# Side-chain recognition between a nanobody and a putative nucleotidyltransferase

The target was a putative nucleotidyltransferase from Cyanophyceae.

Target sequence: MIQSISSAQLASYRAHGQKREQERREYQLLRQQKGWFVARQSAQILKQEFRAKRVKLFGSMLYLKRIHRESDLDIAVEGLIDCQYFQAVTRLLDLSDLSVDLVQVEHINTKLLTIINQEGVDL

Starting nanobody, numbered sequentially along the chain: QVKLQQSGGGLVQPGGSLRLSCAASESIFNFFFFGWYRQAPGNQRELVATIDPFGNPAYADSVKGRFTISRDNAKNTVYLQMNNLEPGDTAVYYCNLTVFISPDTPIQYWGQGTQVTVSS

In silico complex, binder last:
Amino acid sequence: MIQSISSAQLASYRAHGQKREQERREYQLLRQQKGWFVARQSAQILKQEFRAKRVKLFGSMLYLKRIHRESDLDIAVEGLIDCQYFQAVTRLLDLSDLSVDLVQVEHINTKLLTIINQEGVDL
Amino acid sequence: QVKLQQSGGGLVQPGGSLRLSCAASESIFNFFFFGWYRQAPGNQRELVATIDPFGNPAYADSVKGRFTISRDNAKNTVYLQMNNLEPGDTAVYYCNLTVFISPDTPIQYWGQGTQVTVSS
Repeated sequence: MIQSISSAQLASYRAHGQKREQERREYQLLRQQKGWFVARQSAQILKQEFRAKRVKLFGSMLYLKRIHRESDLDIAVEGLIDCQYFQAVTRLLDLSDLSVDLVQVEHINTKLLTIINQEGVDL
Repeated sequence: QVKLQQSGGGLVQPGGSLRLSCAASESIFNFFFFGWYRQAPGNQRELVATIDPFGNPAYADSVKGRFTISRDNAKNTVYLQMNNLEPGDTAVYYCNLTVFISPDTPIQYWGQGTQVTVSS
């Protein structure tokens, strides 16, 4: 029974593995950068068109290794009037194909608010 | 067209330090990211560090705690401070500038590369 792989076969397997990992990291980086770009546009819209006071980015987009195909753009907003919430979400979804999770800090539990205040990045 | 001019690099002993610099030829008004990549002979290019427009860095696990990326927006320059260098850090280092015009239209610029050699 052959239980070992030649040095040439091992090198080929490692090269293919390295290439796939590089491609995954490059995808994660570009998606994160896209997320930051859309987040900044979102904050501009929320402040200028919806008169929001503060806007933060939080969640997986802050952490490169947590980025995957289904990662949401998580945005926390302060001062968005409740009746404008769905208009705001619609406006943000028009910016890109990213899924957007817009959170009004006035309506969330204390645990999530603490996370956003401690880890969130002002936009 | 933006050009990236790299400087720094060279030969150091294990445990030594180097500082790489990369200057963009023009002021950049769009939303942009700087990054450092490296490529050793026979290997794929790998991300080393990035810094976003707000100054938030991210690092590859292999360099975390030893390397520091920073930027000077007034000089359109990104830096990579490399401490406690190891032979495995030997590579050609490339700076990258990624500029977004729209969510689906990133434009990437690459520096010319600089050799870093850590002799054992």

All structures and binding effects described here came from computation, and none was measured in a laboratory.

## Round 1: Phe31→Pro

The change Phe31→Pro, in the nanobody's CDR1, was predicted to boost binding. Phenylalanine had rested against Trp36, Phe37 and Arg40 on a target helix. Proline kept only the Arg40 contact, while the binder's framework residue Leu47 gained one with the target's Arg25. Because proline restricts the backbone, the benefit may have come from a better-shaped loop that outweighed the lost aromatic packing. This variant became the parent sequence.

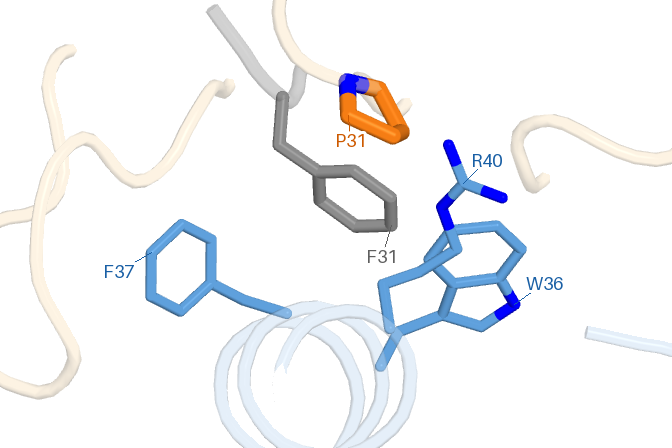
Phe31→Pro beside target Trp36, Phe37 and Arg40, with the old side chain in gray, the new one in orange and the target's residues in blue. The close-ups each come from a single predicted structure, whose polar contacts are dashed; a bond that most other predictions lack is treated as absent in the text.

## Round 2: Phe33→Pro

With Phe33→Pro, also in CDR1, predicted affinity was lower. The phenylalanine ring had spanned the target's Gln32, Gln33 and Trp36, whereas proline reached only Gln33. A flat aromatic ring can lie against both glutamine amides and tryptophan, and the compact proline was probably a poor substitute on that surface. The parent sequence was kept.

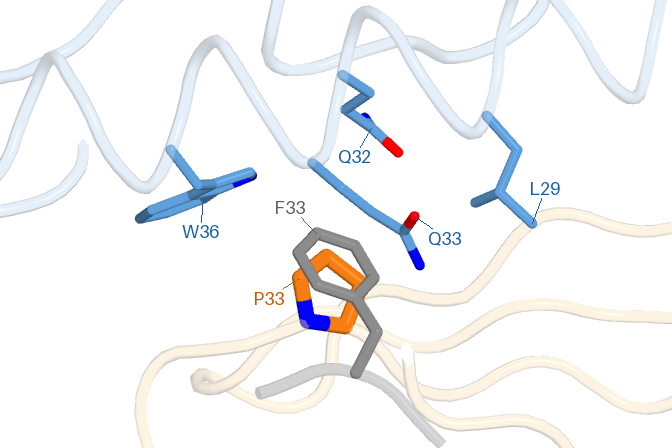
Phe33→Pro with target Leu29, Gln32, Gln33 and Trp36.

## Round 3: Phe100→Leu

Phe100→Leu in CDR3 was expected to reduce affinity sharply. Phenylalanine had sat among the target's Leu30, Gln33, Lys34 and Phe37. The leucine variant could not be placed reliably on the target, so its contacts were unknown. Leucine is hydrophobic but smaller and lacks a flat face, which suggested that this site depended on the size or shape of the ring. The change was discarded.

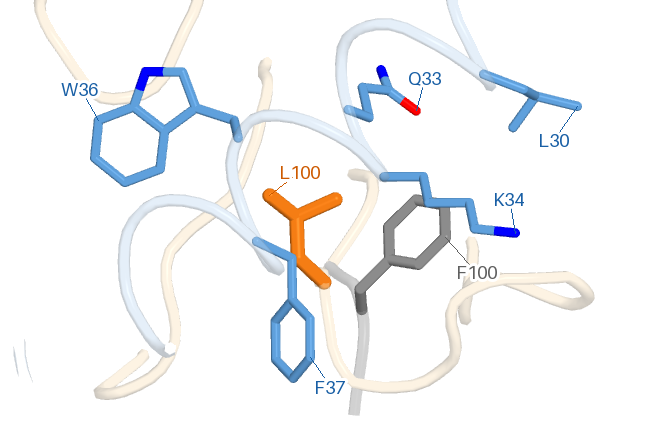
Phe100→Leu, with the variant laid onto the earlier design's pose, near target Leu30, Gln33, Lys34, Trp36 and Phe37.

## Round 4: Pro103→Ala

Pro103→Ala, further along CDR3, ranked lower than the parent sequence. Proline had packed against the target's helical Phe37 and Val38 and its loop residue Ser96. Alanine only grazed these and the nearby Lys34 and Leu95. Removing the ring probably cost both a close nonpolar fit and some loop rigidity, and proline was retained.

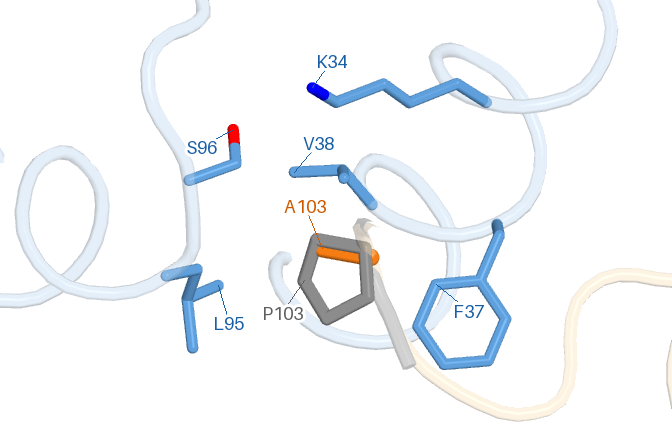
Pro103→Ala among target Lys34, Phe37, Val38, Leu95 and Ser96.

## Round 5: Asp52→Thr

After Asp52→Thr in CDR2, predicted binding was greatly improved. Aspartate had scarcely reached the target's Trp36, but threonine packed against it. The binder's Asn30 also came to rest on target Phe37. Three contacts were lost, from binder Gln44, Leu47 and Pro103 to target Lys19, Leu29 and Val38, respectively.

Threonine plausibly suited the edge of the tryptophan because it removed a charge that is costly to bury while remaining small and able to hydrogen-bond. The new parent sequence carried both Pro31 and Thr52.

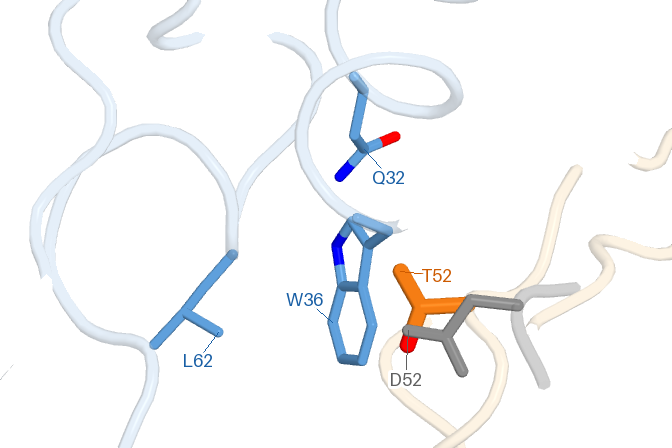
Asp52→Thr near target Gln32, Trp36 and Leu62.

## Round 6: Ala58→Asp

The CDR2 change Ala58→Asp was predicted to diminish binding. Alanine had packed against the target's Leu64. Aspartate kept that contact, added packing on Lys65 and formed a salt bridge with it. In CDR3, Pro103 regained target Val38 while Phe100 lost target Leu30.

An exposed salt bridge often yields little, since both charges are already well solvated. Here it may not have repaid the cost of placing a carboxylate beside a leucine. Alanine stayed.

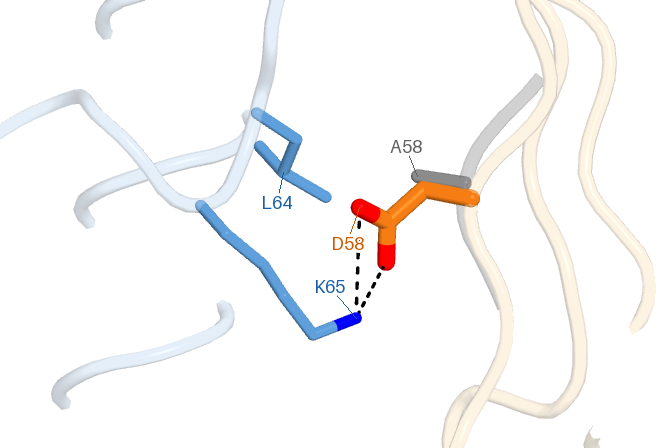
Ala58→Asp beside target Leu64 and Lys65.

## Round 7: Phe33→Pro

Phe33→Pro was tried again, now with Thr52 present, and predicted binding was reduced. This time proline kept the contacts with target Gln32, Gln33 and Trp36 and made a backbone hydrogen bond to Gln33. The binder's Pro31 gained a backbone hydrogen bond to target Arg40, and its Phe32 settled against target Gln33 and Phe37.

Against these gains, binder Asn30 lost target Phe37, Thr98 lost target Gln33, and Asp104 lost its salt bridge to target Lys34. The rearranged CDR1 apparently did not make up for the missing aromatic ring and the disturbance to CDR3. The change was again set aside.

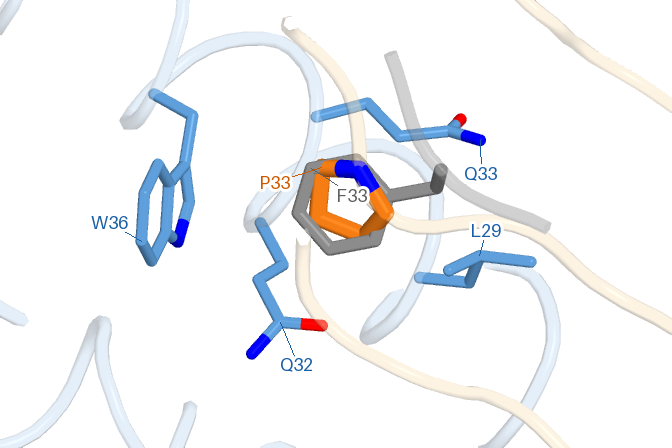
Phe33→Pro in the Thr52 background, with target Leu29, Gln32, Gln33 and Trp36.

## Round 8: Ser102→Thr

Predicted affinity was much lower with Ser102→Thr in CDR3. Both side chains only brushed the target's Phe37, and the sole difference elsewhere was that binder Pro103 regained target Val38. The contacts did not explain so large an effect, although a β-branched residue just before a proline could have strained the loop. Serine was kept.

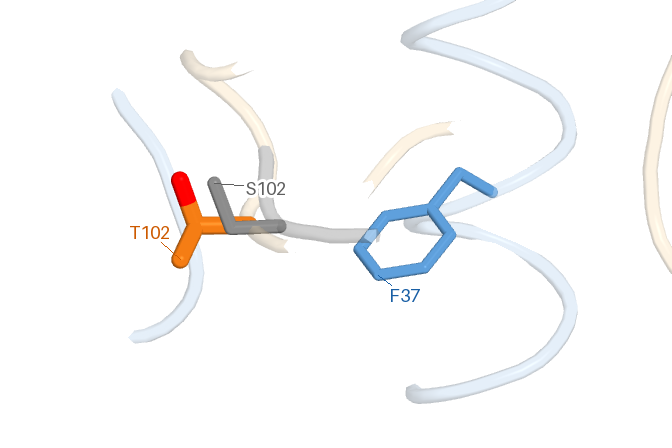
Ser102→Thr next to target Phe37.

## Round 9: Thr52→Trp

The CDR2 variant Thr52→Trp ranked far below the parent sequence. Threonine had packed only on the target's Trp36, whereas tryptophan also reached Gln32 and Leu62. The three contacts lost in round 5 returned, but binder Asn30 left target Phe37 and binder Pro53 left target Trp36. The bulky indole seemed to gain its wider reach by displacing its neighbors from the target's aromatic pair. It was not adopted.

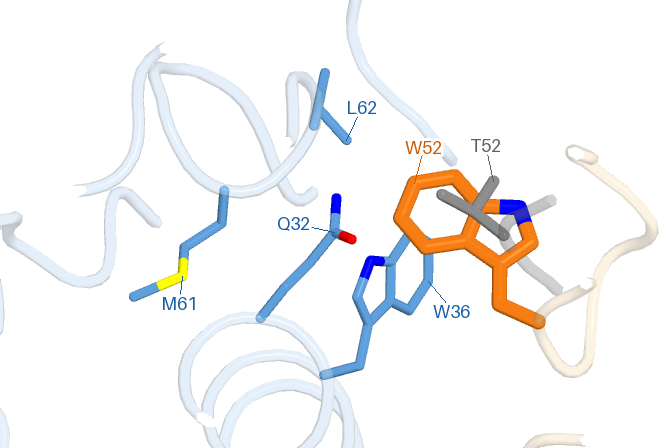
Thr52→Trp among target Gln32, Trp36, Met61 and Leu62.

## Round 10: Phe29→Val

Phe29→Val in CDR1 left predicted binding essentially unchanged. Old and new side chains alike made only glancing contact with the target's Arg40. The position lay at the rim of the interface, where the ring appeared to contribute little. With no clear gain, the parent sequence stood.

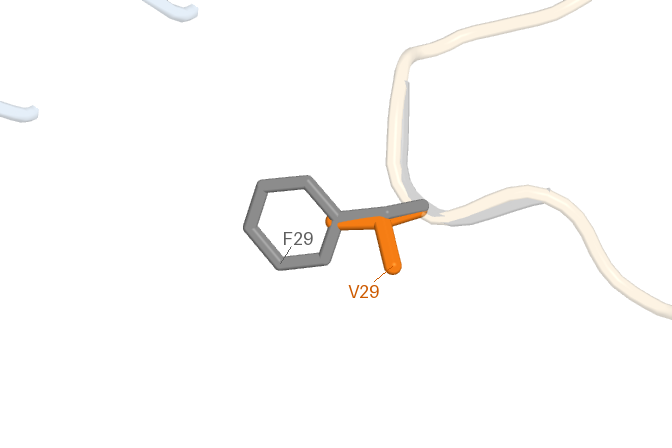
Phe29→Val, with no target residue close enough to be drawn.

## Round 11: Thr52→Val

Thr52→Val in CDR2 was predicted to diminish binding markedly. Valine kept the contact with target Trp36 and added Gln32, while binder Pro31 and Pro103 gained target Phe37 and Val38, respectively. However, binder Asn30 lost target Phe37, Phe33 lost target Gln32, and Pro53 lost target Trp36. The binder's Asp104 also moved near the like-charged Asp97 of the target.

Valine has nearly the shape of threonine, with a methyl in place of the hydroxyl. The comparison pointed to a role for that hydroxyl, perhaps in organizing the loop, although no hydrogen bond from it to the target was seen. Threonine remained.

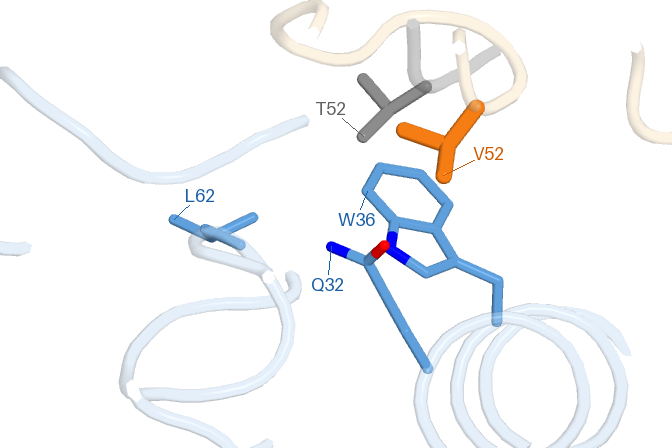
Thr52→Val near target Gln32, Trp36 and Leu62.

## Round 12: Pro31→Phe

Pro31→Phe restored the original CDR1 residue and was expected to reduce affinity substantially. In the parent sequence, proline now lay against the target's Trp36 as well as Arg40. Phenylalanine touched both and added Phe37, and binder Pro103 regained target Val38. Yet binder Asn30, Phe33 and Phe100 lost target Phe37, Gln32 and Leu30, respectively, and binder Asp104 approached target Asp97.

As in round 1, the larger ring touched more of the target without a predicted benefit, consistent with proline helping its neighbors to fit. Proline was retained.

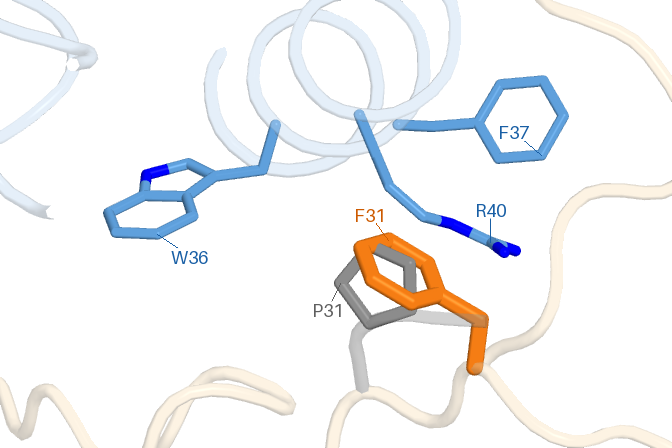
Pro31→Phe beside target Trp36, Phe37 and Arg40.

## Round 13: Thr50→Glu

With Thr50→Glu in CDR2, predicted binding was severely reduced. Threonine had packed on the target's Leu29, and the glutamate variant gave no dependable binding arrangement. A longer, charged side chain was probably hard to accommodate against this nonpolar residue. The change was dropped.

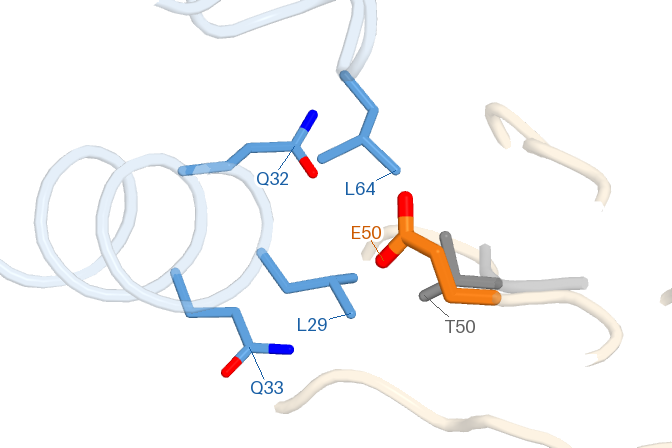
Thr50→Glu with target Leu29, Gln32, Gln33 and Leu64.

## Round 14: Phe33→Trp

The CDR1 change Phe33→Trp ranked much lower than the parent sequence. Tryptophan touched the same target residues as phenylalanine: Gln32, Gln33 and Trp36. Binder Leu47 and Pro103 regained target Leu29 and Val38, while Asn30 and Phe100 lost target Phe37 and Leu30. Aromatic character alone was apparently insufficient, and the larger ring may have shifted the nanobody along the helix. Phenylalanine stayed.

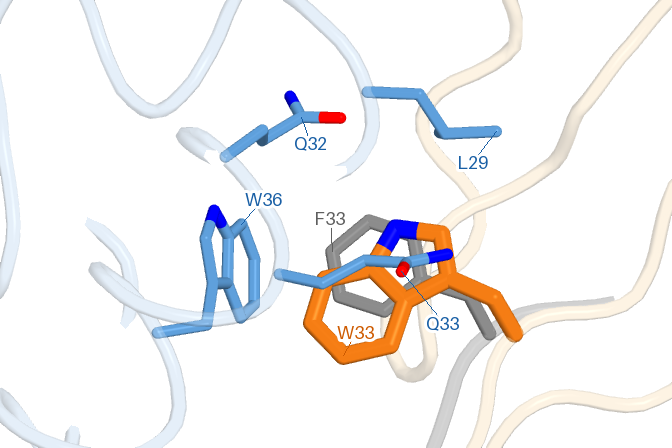
Phe33→Trp against target Leu29, Gln32, Gln33 and Trp36.

## Round 15: Pro103→Gly

For Pro103→Gly in CDR3, predicted affinity was far lower. Proline had packed on the target's Phe37 and Ser96, but glycine merely skimmed Phe37, and binder Asn30 lost its contact with that ring. Glycine has no side chain and leaves the backbone flexible, so this result agreed with the alanine variant in suggesting that proline supplied both packing and stiffness. The parent sequence was kept.

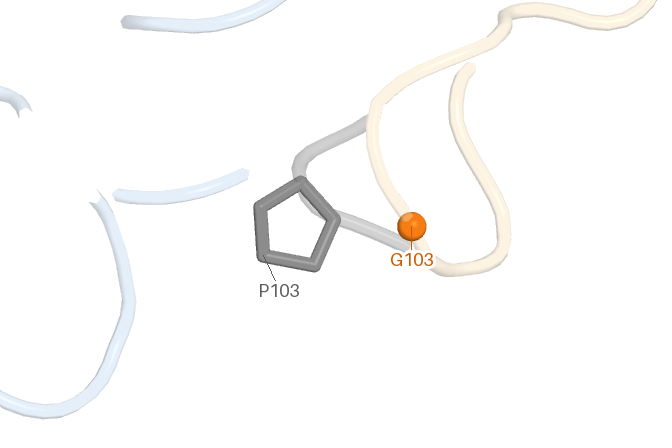
Pro103→Gly, with the old binder laid onto the new pose and no target residue close enough to be drawn.

## Round 16: Thr98→Glu

Thr98→Glu in CDR3 was expected to reduce affinity greatly. Threonine had lain against the target's Gln33, which was also contacted by the binder's Phe33 and Phe100. No convincing complex emerged with glutamate. This closely packed site probably offered too little room or solvent for a long, charged side chain, and the change was not kept.

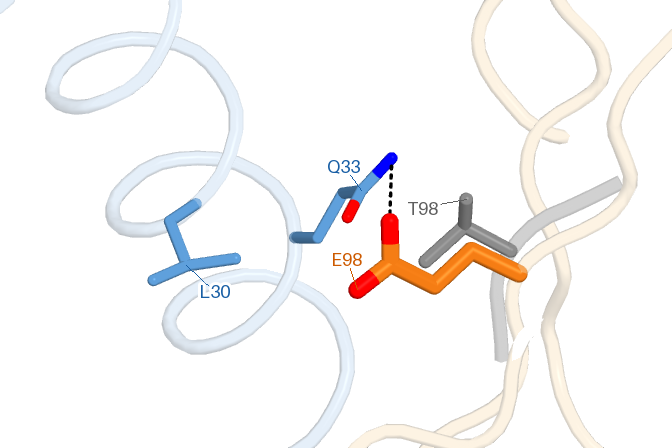
Thr98→Glu near target Leu30 and Gln33.

## Round 17: Phe33→Leu

Predicted binding was strongly reduced by Phe33→Leu in CDR1. Phenylalanine had covered the target's Gln32, Gln33 and Trp36, while the position of the leucine variant on the target was too uncertain to assign contacts. Together with proline and tryptophan, leucine suggested that this site called for a flat ring of phenylalanine's size. The parent sequence was left as it was.

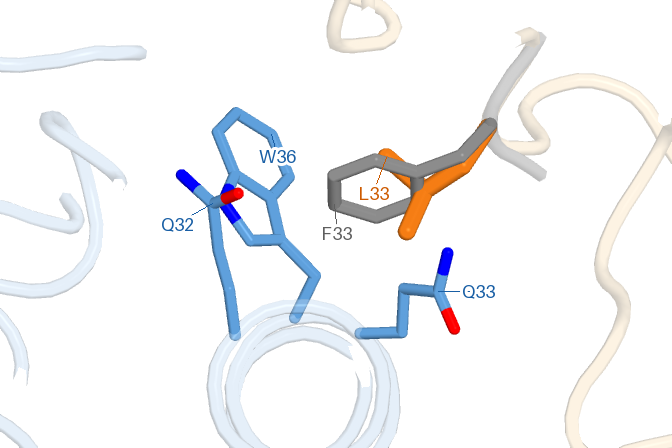
Phe33→Leu, with the variant laid onto the earlier design's pose, beside target Gln32, Gln33 and Trp36.

## The final design and what the target favored

The best design was the one from round 5, carrying Phe31→Pro + Asp52→Thr. It ranked far higher than the starting nanobody, and its interface was modelled with confidence.

Final sequence: QVKLQQSGGGLVQPGGSLRLSCAASESIFNPFFFGWYRQAPGNQRELVATITPFGNPAYADSVKGRFTISRDNAKNTVYLQMNNLEPGDTAVYYCNLTVFISPDTPIQYWGQGTQVTVSS

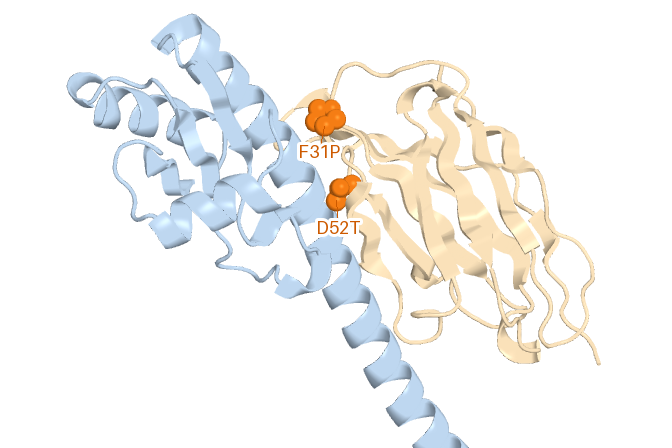
The final complex, with the target in pale blue, the binder in pale orange and the side chains that differ from the start as orange spheres.

The predicted interface centered on the target's helical face from Leu29 to Arg40. Target Trp36 was surrounded by binder Pro31, Phe33, Thr52, Pro53 and Phe54, and target Phe37 by binder Asn30, Phe100 and Pro103. At the edges, binder Asp61 and Asp104 formed salt bridges with target Lys65 and Lys34, and the backbone of binder Tyr59 hydrogen-bonded to Lys65. These polar contacts were not tested by direct substitution.

In the binder, the predictions favored phenylalanine at 33 and 100, proline at 31 and 103, and the small, neutral, hydroxyl-bearing threonine at 52. They also preferred threonine at 50 and 98, alanine at 58 and serine at 102, each over a single alternative. Position 29 tolerated valine.

The predictions argued against acidic side chains at 50, 52, 58 and 98, larger rings at 31, 33 and 52, and leucine in place of either central phenylalanine. Additional contacts, even a new salt bridge, were no sure guide. This target appeared to favor closely fitting side chains that let all three loops settle together around its Gln33, Trp36 and Phe37.